Designing a Minibinder for the TonB C-Terminal Domain

Our target is the C-terminal domain of a TonB protein from Hymenobacter.

Target sequence: MNERRSRLKQLVLFGALLLVFTTAARGQTAASTRVYDCAEVMPSYRNDTPRQWMSYVFKELSPVLYRNRQREGEEIASLYLRLLIDPHGRVRDVQITRPRLSTRCEREVREKLLTMTGWTPARRQGQPVCCWIPLAVSCLKWQ

Starting binder sequence: DKEAAYLRYILDNMPGFISDEKYAKALREVLKEISDEKLEEMLKDKGIGEVFEMILDEVEERIAQ

Predicted starting complex, target first:
């Protein structure tokens, strides 16, 4: 009889302590609405596996660039961009820094990248934060 | 062969964007061993995406050795 009531008092006490820790942790996570340009641990795509990145570029991103080329044989040497990775590993924003793409191409590249999965967020002092990651994509030549 | 030329172009440019130097070196070495004729032969029965993955399989086998 008193065992369940004693457990409930212990759960309330531990709950209060956990709420203090969870609140502090949530406070650190909530501070992640702040956007950073660097962190002690930067965002990583699928555990920094080069193959997974290369496969994404080749299978998902390159076809978007190809169908939006402005002229036959167009060559873009490199596409430089940055992704905003939120504390949950979602792509929140995309900025294409160079070269300048057509409005349609930029929109379609952005839409594709916003659907990416497999990002691990950046961390500052052990806490996940919203952070930009700069990326370069080897460009495509279509004949 | 347009598919082979495209695949070669993409793969030749990827090592410069790979920060893992062991991986980049292995990819360059594998690419040196695959002639354009070999690449065309691989594409006869297989899709370009499958050949891409087969090349990366070879890279990872070399790293694992």
């Amino acid at each position: 009889m008193n065992e369940r009531r004693s457990r409930l008092k212990q759960l309330v006490l531990f709950g209060a302590l956990l709420l203090v820790f969870t609140t502090a942790a949530r406070g650190q996570t909530a501070a992640s609405t702040r956007v950073y340009d660097c962190a002690e641990v930067m965002p990583s795509y699928r555990n920094d596996t080069p193959r997974q990145w290369m496969s994404y570029v080749f299978k998902e991103l390159s076809p978007v660039l190809y169908r939006n080329r402005q002229r036959e044989g167009e060559e873009i040497a490199s596409l430089y961009l940055r992704l905003l990775i939120d504390p949950h590993g979602r792509v929140r924003d995309v900025q294409i820094t160079r070269p300048r793409l057509s409005t349609r191409c930029e929109r379609e590249v952005r839409e594709k990248l916003l659907t990416m999965t497999g990002w691990t967020p950046a961390r500052r002092q052990g806490q996940p934060v919203c952070c930009w990651i700069p990326l370069a994509v080897s460009c495509l030549k279509w004949q | 062969d347009k598919e082979a030329a495209y695949l070669r172009y993409i793969l030749d440019n990827m090592p410069g964007f790979i920060s893992d130097e062991k991986y980049a070196k292995a990819l360059r070495e594998v690419l040196k061993e695959i002639s354009d004729e070999k690449l065309e032969e691989m594409l006869k029965d297989k899709g370009i995406g499958e050949v891409f993955e087969m090349i990366l399989d070879e890279v990872e086998e070399r790293i694992a050795q």

All structures and binding outcomes here are computed predictions, with no experiment behind them.

We begin with Tyr6→Leu. This tyrosine, in the binder's first helix, rests against the target's Phe58, Leu140 and Trp142. When leucine is introduced, the complex is predicted to be weaker, so the starting design remains the current lead. The variant cannot be placed reliably; perhaps leucine is too small to stand in for the ring.

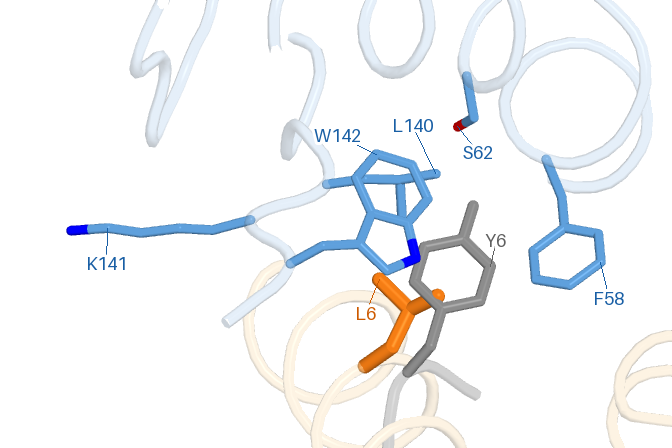
Tyr6→Leu near target Phe58, Leu140 and Trp142, with the old side chain gray, the new one orange and target residues blue. The close-ups each come from a single predicted structure, whose polar contacts are dashed; the text follows the consensus of the predictions, so the two can differ.

Next is Phe52→Ile/Glu53→Ala/Asp57→His, in the binder's fourth helix. Phe52 lies against the target's Met54, Ser55 and Phe58; Glu53 forms salt bridges with its Arg51 and Lys59, and Asp57 with Arg51. We drop this variant, which is predicted to bind far worse. No dependable pose emerges. Losing a ring and two negative charges could explain that, though we cannot divide the blame.

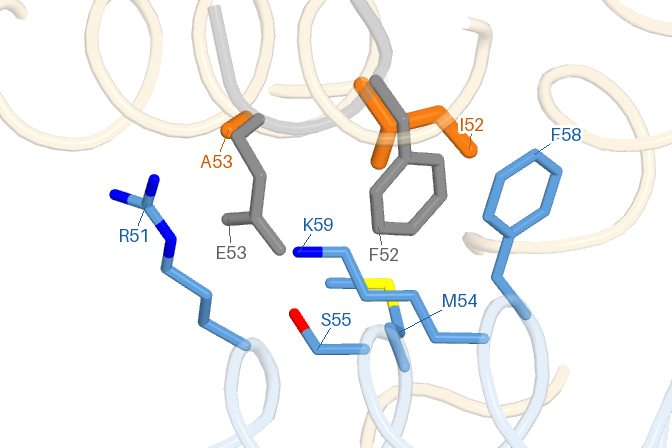
Phe52→Ile and Glu53→Ala, overlaid on the earlier pose, near target Arg51, Met54, Phe58 and Lys59.

Now take Glu60→Trp. The binder's Glu60 lies along the target's Arg51 and pairs with its charge. After this substitution, we expect a large loss in affinity relative to the current lead. The binding geometry becomes uncertain, plausibly because a bulky neutral ring cannot replace a salt bridge.

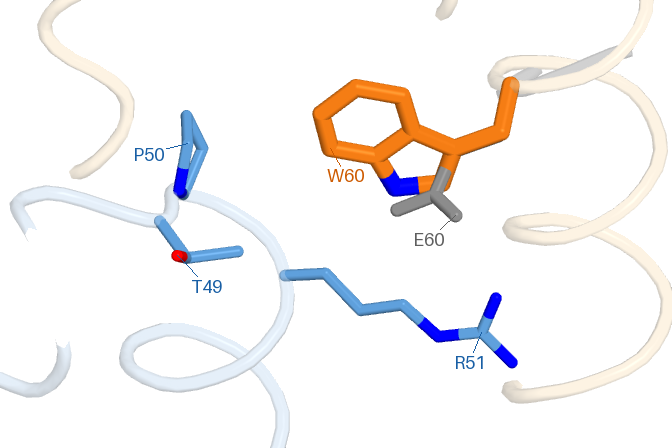
Glu60→Trp, overlaid on the earlier pose, near target Pro50 and Arg51.

Glu60→Asp alters the same partner of the target's Arg51. The modeled variant behaves much like the current lead, which stays in place. The shorter aspartate still makes the salt bridge, suggesting that charge matters more here than length.

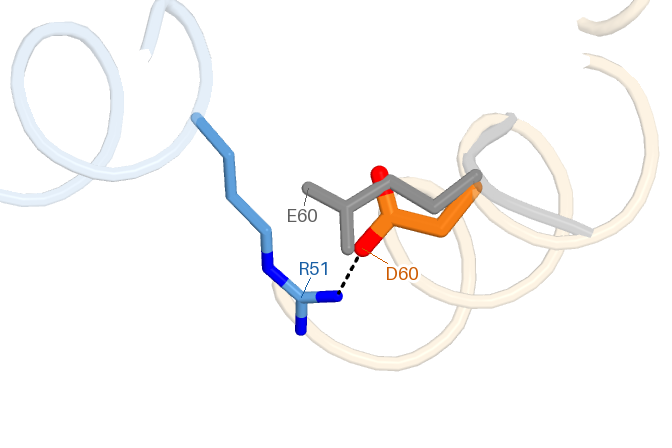
Glu60→Asp beside target Arg51, with the old binder overlaid on the new pose.

Consider Tyr6→Leu/Glu53→Asp/Leu56→Tyr. We have met the binder's Tyr6 and Glu53; its Leu56 sits against the target's Arg51 and Met54. When these substitutions are modeled, the complex is strongly destabilized, and we discard them. There is no trustworthy pose to inspect. Leu6 was unfavorable alone, and the other substitutions probably add to the cost.

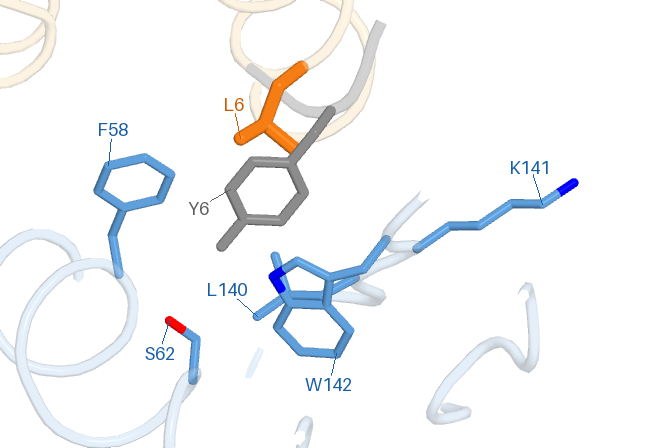
Tyr6→Leu, one of this variant's substitutions, near target Phe58, Leu140 and Trp142.

With Asn13→Gly we change a first-helix residue that only grazes the target's Ser138. Per the model, this probably enhances recognition, and the variant becomes the current lead. Gly13 hydrogen bonds through its backbone to Ser138, while the binder's Tyr9 and Met14 reach the target's Cys139 and Val57, respectively. Removing the side chain may let the helix settle closer to the target's strand.

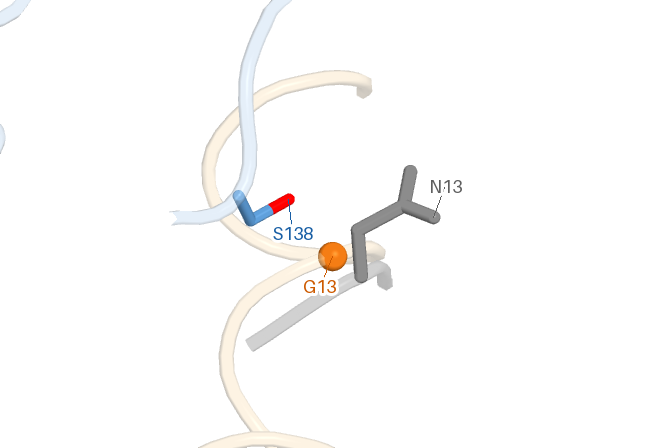
Asn13→Gly beside target Ser138.

We turn to Ile18→Leu/Gly49→Asp. Ile18, in a binder loop, touches the target's Pro50 and Met54, while Gly49, in the fourth helix, just brushes its Phe58. When both are introduced, the predicted complex is tighter, and we carry them forward in the current lead. Leu18 keeps Met54, the binder's Asp20 now meets Pro50, and Asp49 contacts the target's Lys59. An acid near that lysine may help, but neither substitution is tested alone.

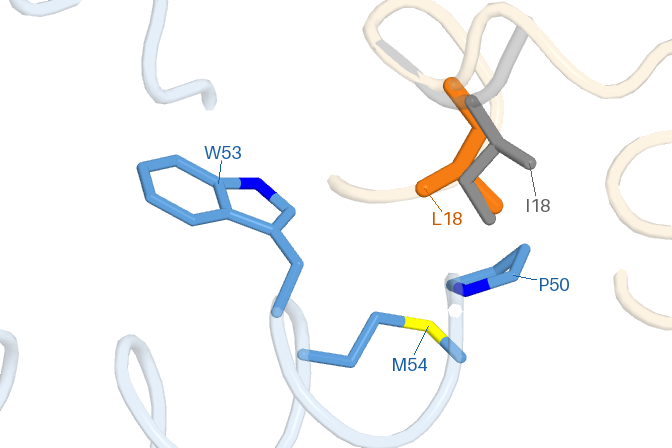
Ile18→Leu near target Pro50, Trp53 and Met54.

In Leu18→Gln/Leu27→Phe, both original binder residues face the target's Met54, with Leu27 only skimming it from the second helix. This variant is a drop, predicted to bind worse. Both replacements touch Met54, and Gln18 also reaches the target's Pro50, but the binder's Tyr9 and Ile10 lose the target's Leu140. Local gains seem to come at the expense of the first helix's fit.

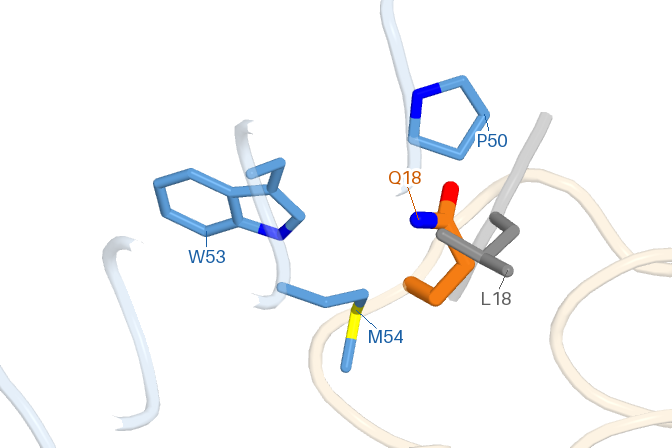
Leu18→Gln near target Pro50, Trp53 and Met54.

Next comes Ile48→Leu/Leu56→Ala/Asp57→Pro. On the target, Ile48 contacts Phe58, Leu56 covers Arg51 and Met54, and Asp57 pairs with Arg51. After these substitutions, predicted affinity falls far below the current lead's. The pose is unresolved, but proline removes a charge and tends to break helices, and alanine offers little surface, so there are several suspects.

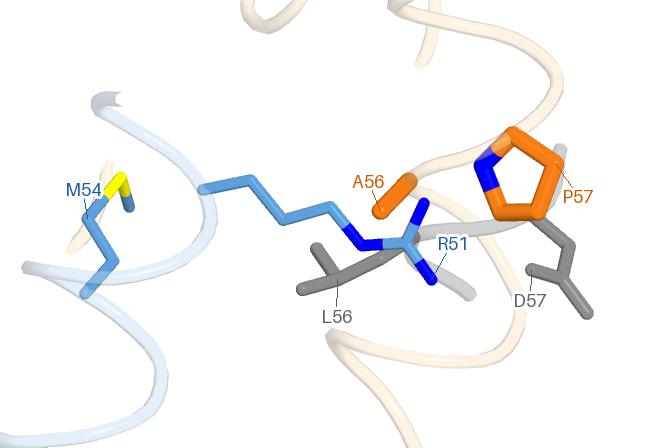
Leu56→Ala and Asp57→Pro near target Arg51 and Met54.

Now consider Tyr6→Glu/Phe52→Leu/Leu56→Pro. In the current lead, Tyr6 leans on the target's Tyr66, while Phe52 and Leu56 share its Met54. In the prediction, this variant behaves as a severely compromised binder, and we set it aside. It finds no convincing placement, possibly because it loses two aromatic rings and puts proline inside a helix.

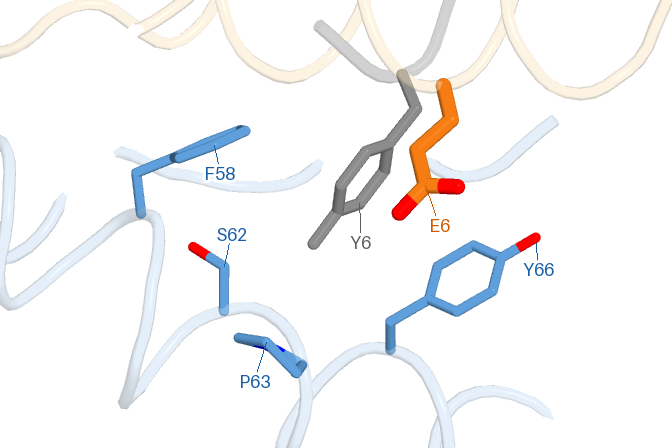
Tyr6→Glu, overlaid on the earlier pose, near target Phe58 and Tyr66.

Phe17→His takes us to the end of the binder's first helix, where the ring lies across the target's strand residues Tyr80, Ala136, Val137 and Ser138. When histidine is modeled, the complex is about as stable as before, and the current lead stands. His17 retains those contacts and hydrogen bonds to the target's Ser78. That bond may simply offset the cost of burying a more polar ring.

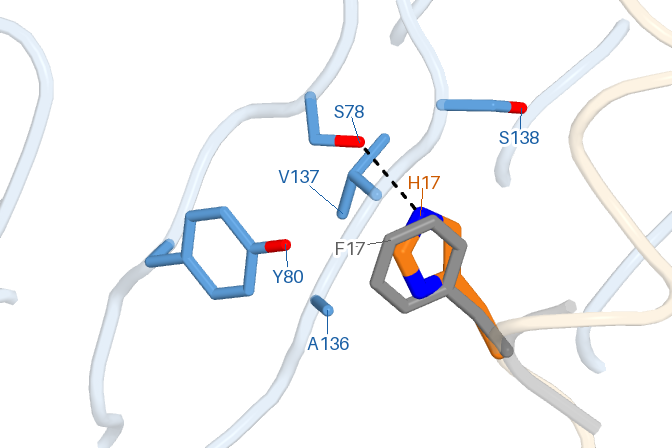
Phe17→His among target Ser78, Tyr80, Ala136, Val137 and Ser138.

Gly16→Leu/Phe17→His/Lys44→Glu combines that ring substitution with changes at two binder positions that have no steady target contact. Per the model, the combination probably improves recognition, and it becomes the current lead. His17 again bonds to Ser78, Leu16 lightly touches the target's Ser78 and Ser138, and Glu44, in the third helix, remains uninvolved. The binder's Met14 also gains the target's Phe58. Since histidine alone was neutral, its companions probably contribute, perhaps through helix stability or overall charge; the contacts do not settle it.

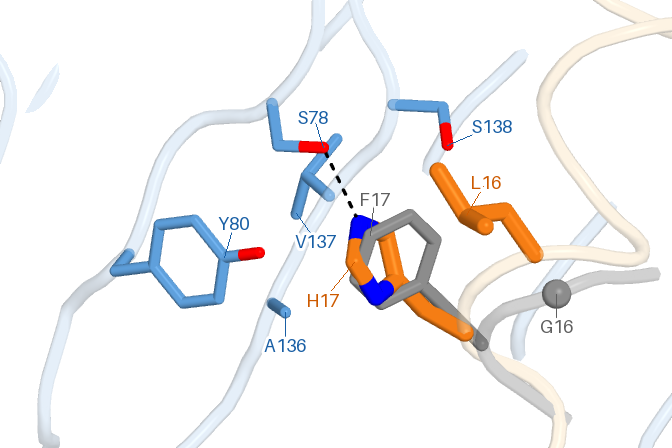
Gly16→Leu and Phe17→His near target Ser78, Tyr80 and Ser138.

Back in the fourth helix, we have Glu53→Gln/Leu56→Phe. Glu53 bridges to the target's Arg51 and Lys59, and Leu56 lies against its Arg51 and Met54. When the pair is introduced, the predicted complex is much weaker, so we leave it behind. Gln53 hydrogen bonds to Arg51 and Phe56 keeps leucine's partners, but the salt bridges from position 53 disappear. Lost charge is a likely cause, though the larger ring may also matter.

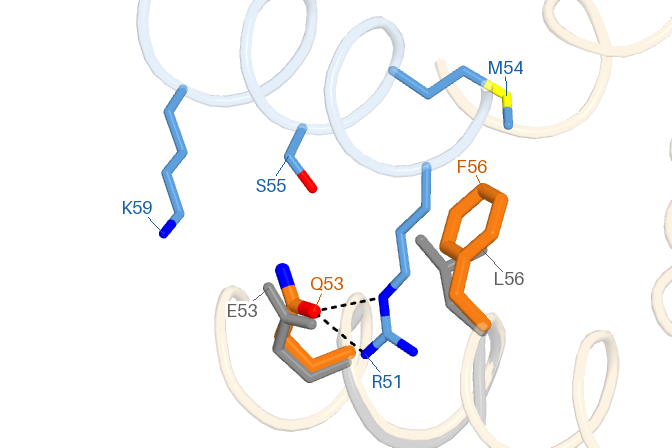
Glu53→Gln and Leu56→Phe near target Arg51, Met54 and Lys59.

Ile10→Arg/Gly13→Gln/Leu16→Ser runs along the first helix. Ile10 contacts the target's Phe58 and Leu140, Gly13 bonds to its Ser138, and Leu16 makes only glancing contact. We drop the variant, whose predicted binding is far worse. The pose shifts: Arg10 hydrogen bonds to the target's Ser62 and Phe58 backbone, and Gln13 touches Leu140, but the bonds from binder positions 13 and 17 are lost. The longer polar side chains may push the helix out of register.

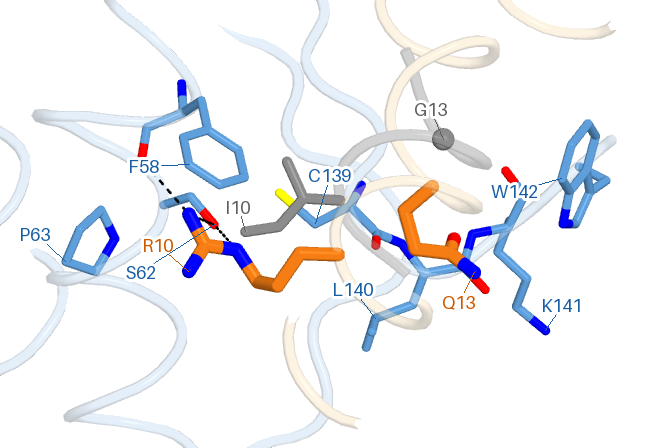
Ile10→Arg and Gly13→Gln near target Phe58, Ser62 and Leu140.

Phe52→Met changes only the binder ring that meets the target's Met54, Ser55 and Phe58. After this substitution, we expect much lower affinity, and the current lead is retained. Met52 keeps Ser55 and Phe58 but loses Met54, and the binder's Met14 slips off Phe58. A broad, rigid ring apparently fills this space better than a flexible chain.

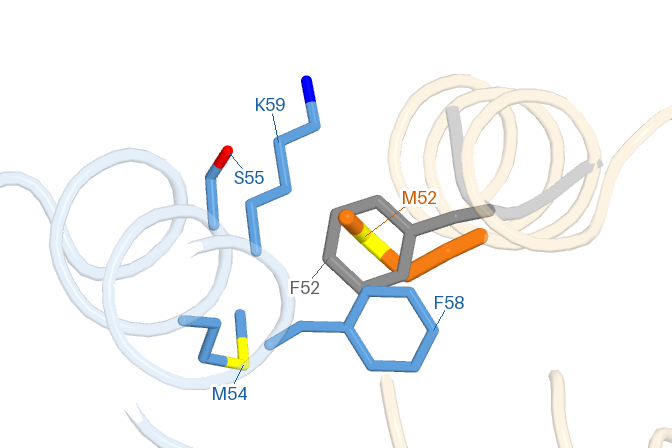
Phe52→Met near target Met54, Ser55 and Phe58.

Next is Tyr6→Arg/Gly13→Leu/Tyr23→Val. On the target, Tyr6 now touches Tyr66 and Leu140, Gly13 bonds to Ser138, and Tyr23, from the second helix, covers Pro50 and Met54. The modeled variant behaves as a poorer binder and is not kept. Arg6 loses Leu140 and Val23 loses Met54, so reduced hydrophobic contact may be responsible. Leu13 preserves the backbone bond, which therefore does not strictly require glycine.

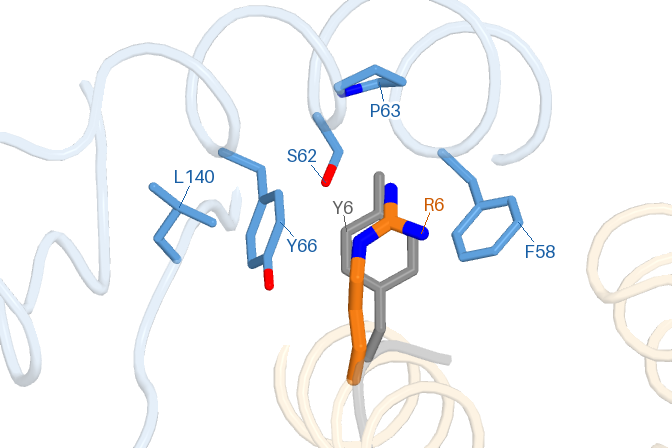
Tyr6→Arg near target Tyr66 and Leu140.

In Leu7→Ala/Asp49→Leu, both original binder residues face the target's Phe58, Leu7 firmly and Asp49 only faintly in this pose. When the pair is modeled, the complex is greatly destabilized, and we reject it. Leu49 contacts the target's Phe58 and Lys59, but Ala7 loses contact, and the binder's Gly13 and His17 lose their hydrogen bonds. Leu7 may help seat the first helix, although removing the acid could also hurt.

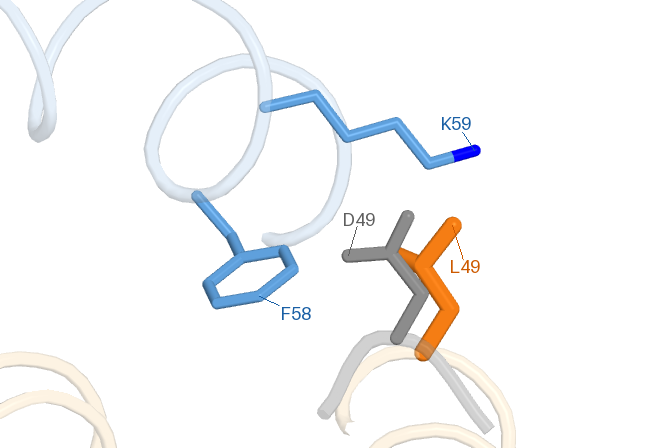
Asp49→Leu near target Phe58 and Lys59.

Tyr23→His alters the binder ring over the target's Pro50 and Met54. Per the model, this probably impairs recognition severely, so the current lead holds. His23 retains only Pro50, and the binder's His17 loses its bond to the target's Ser78 and its contact with Tyr80. The smaller, more polar ring seems unable to cover Met54, with effects spreading across the interface.

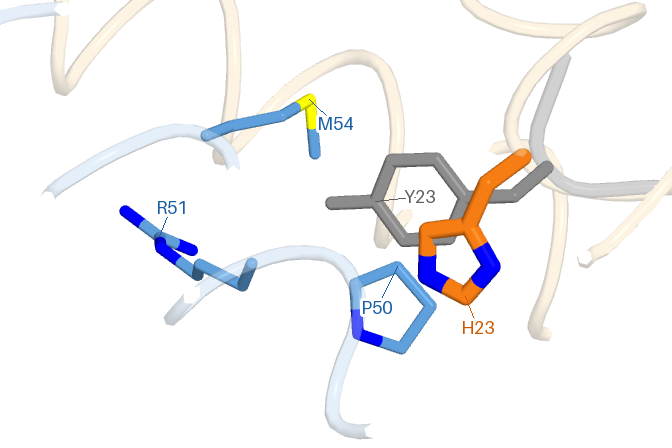
Tyr23→His near target Pro50, Arg51 and Met54.

The best design overall carries Asn13→Gly/Gly16→Leu/Phe17→His/Ile18→Leu/Lys44→Glu/Gly49→Asp. It is predicted to bind far better than the starting design, with a confidently modeled interface.

Final binder sequence: DKEAAYLRYILDGMPLHLSDEKYAKALREVLKEISDEKLEEMLEDKGIDEVFEMILDEVEERIAQ

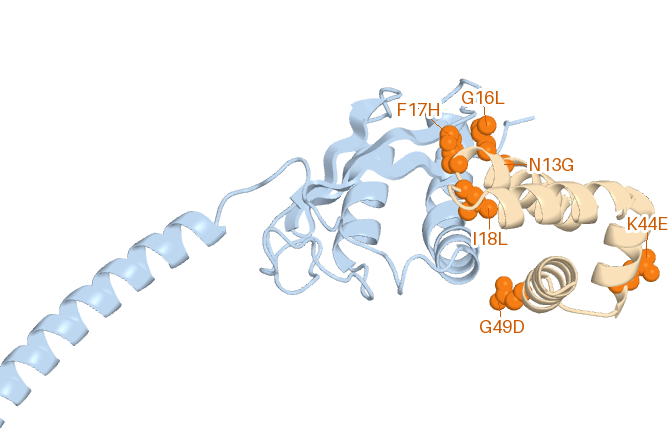
The final complex, with the target pale blue, the binder pale orange and side chains that differ from the start as orange spheres.

So what does this target want? The predictions favor hydrophobic cover for its Met54, Phe58 and Leu140. Single substitutions support large aromatic rings at binder positions 6, 23 and 52, surrounded in the model by the nonpolar Leu7, Ile10, Met14, Leu18, Leu27, Ile48 and Leu56.

They also favor acids at binder positions 53, 57 and 60, facing the target's Arg51, with Glu53 reaching Lys59 too; position 60 accepts either glutamate or aspartate. Along the target's strands, they favor glycine at binder position 13, next to Ser138, and a ring at 17, either phenylalanine or histidine. Leu16, Glu44 and Asp49 have support only in combination.

The predictions argue against shrinking the rings at 6, 23 and 52, neutralizing the acids around the target's Arg51 and, on evidence from combined substitutions, placing proline in the fourth helix or arginine at position 10. They favor a new contact only when the rest of the interface stays seated.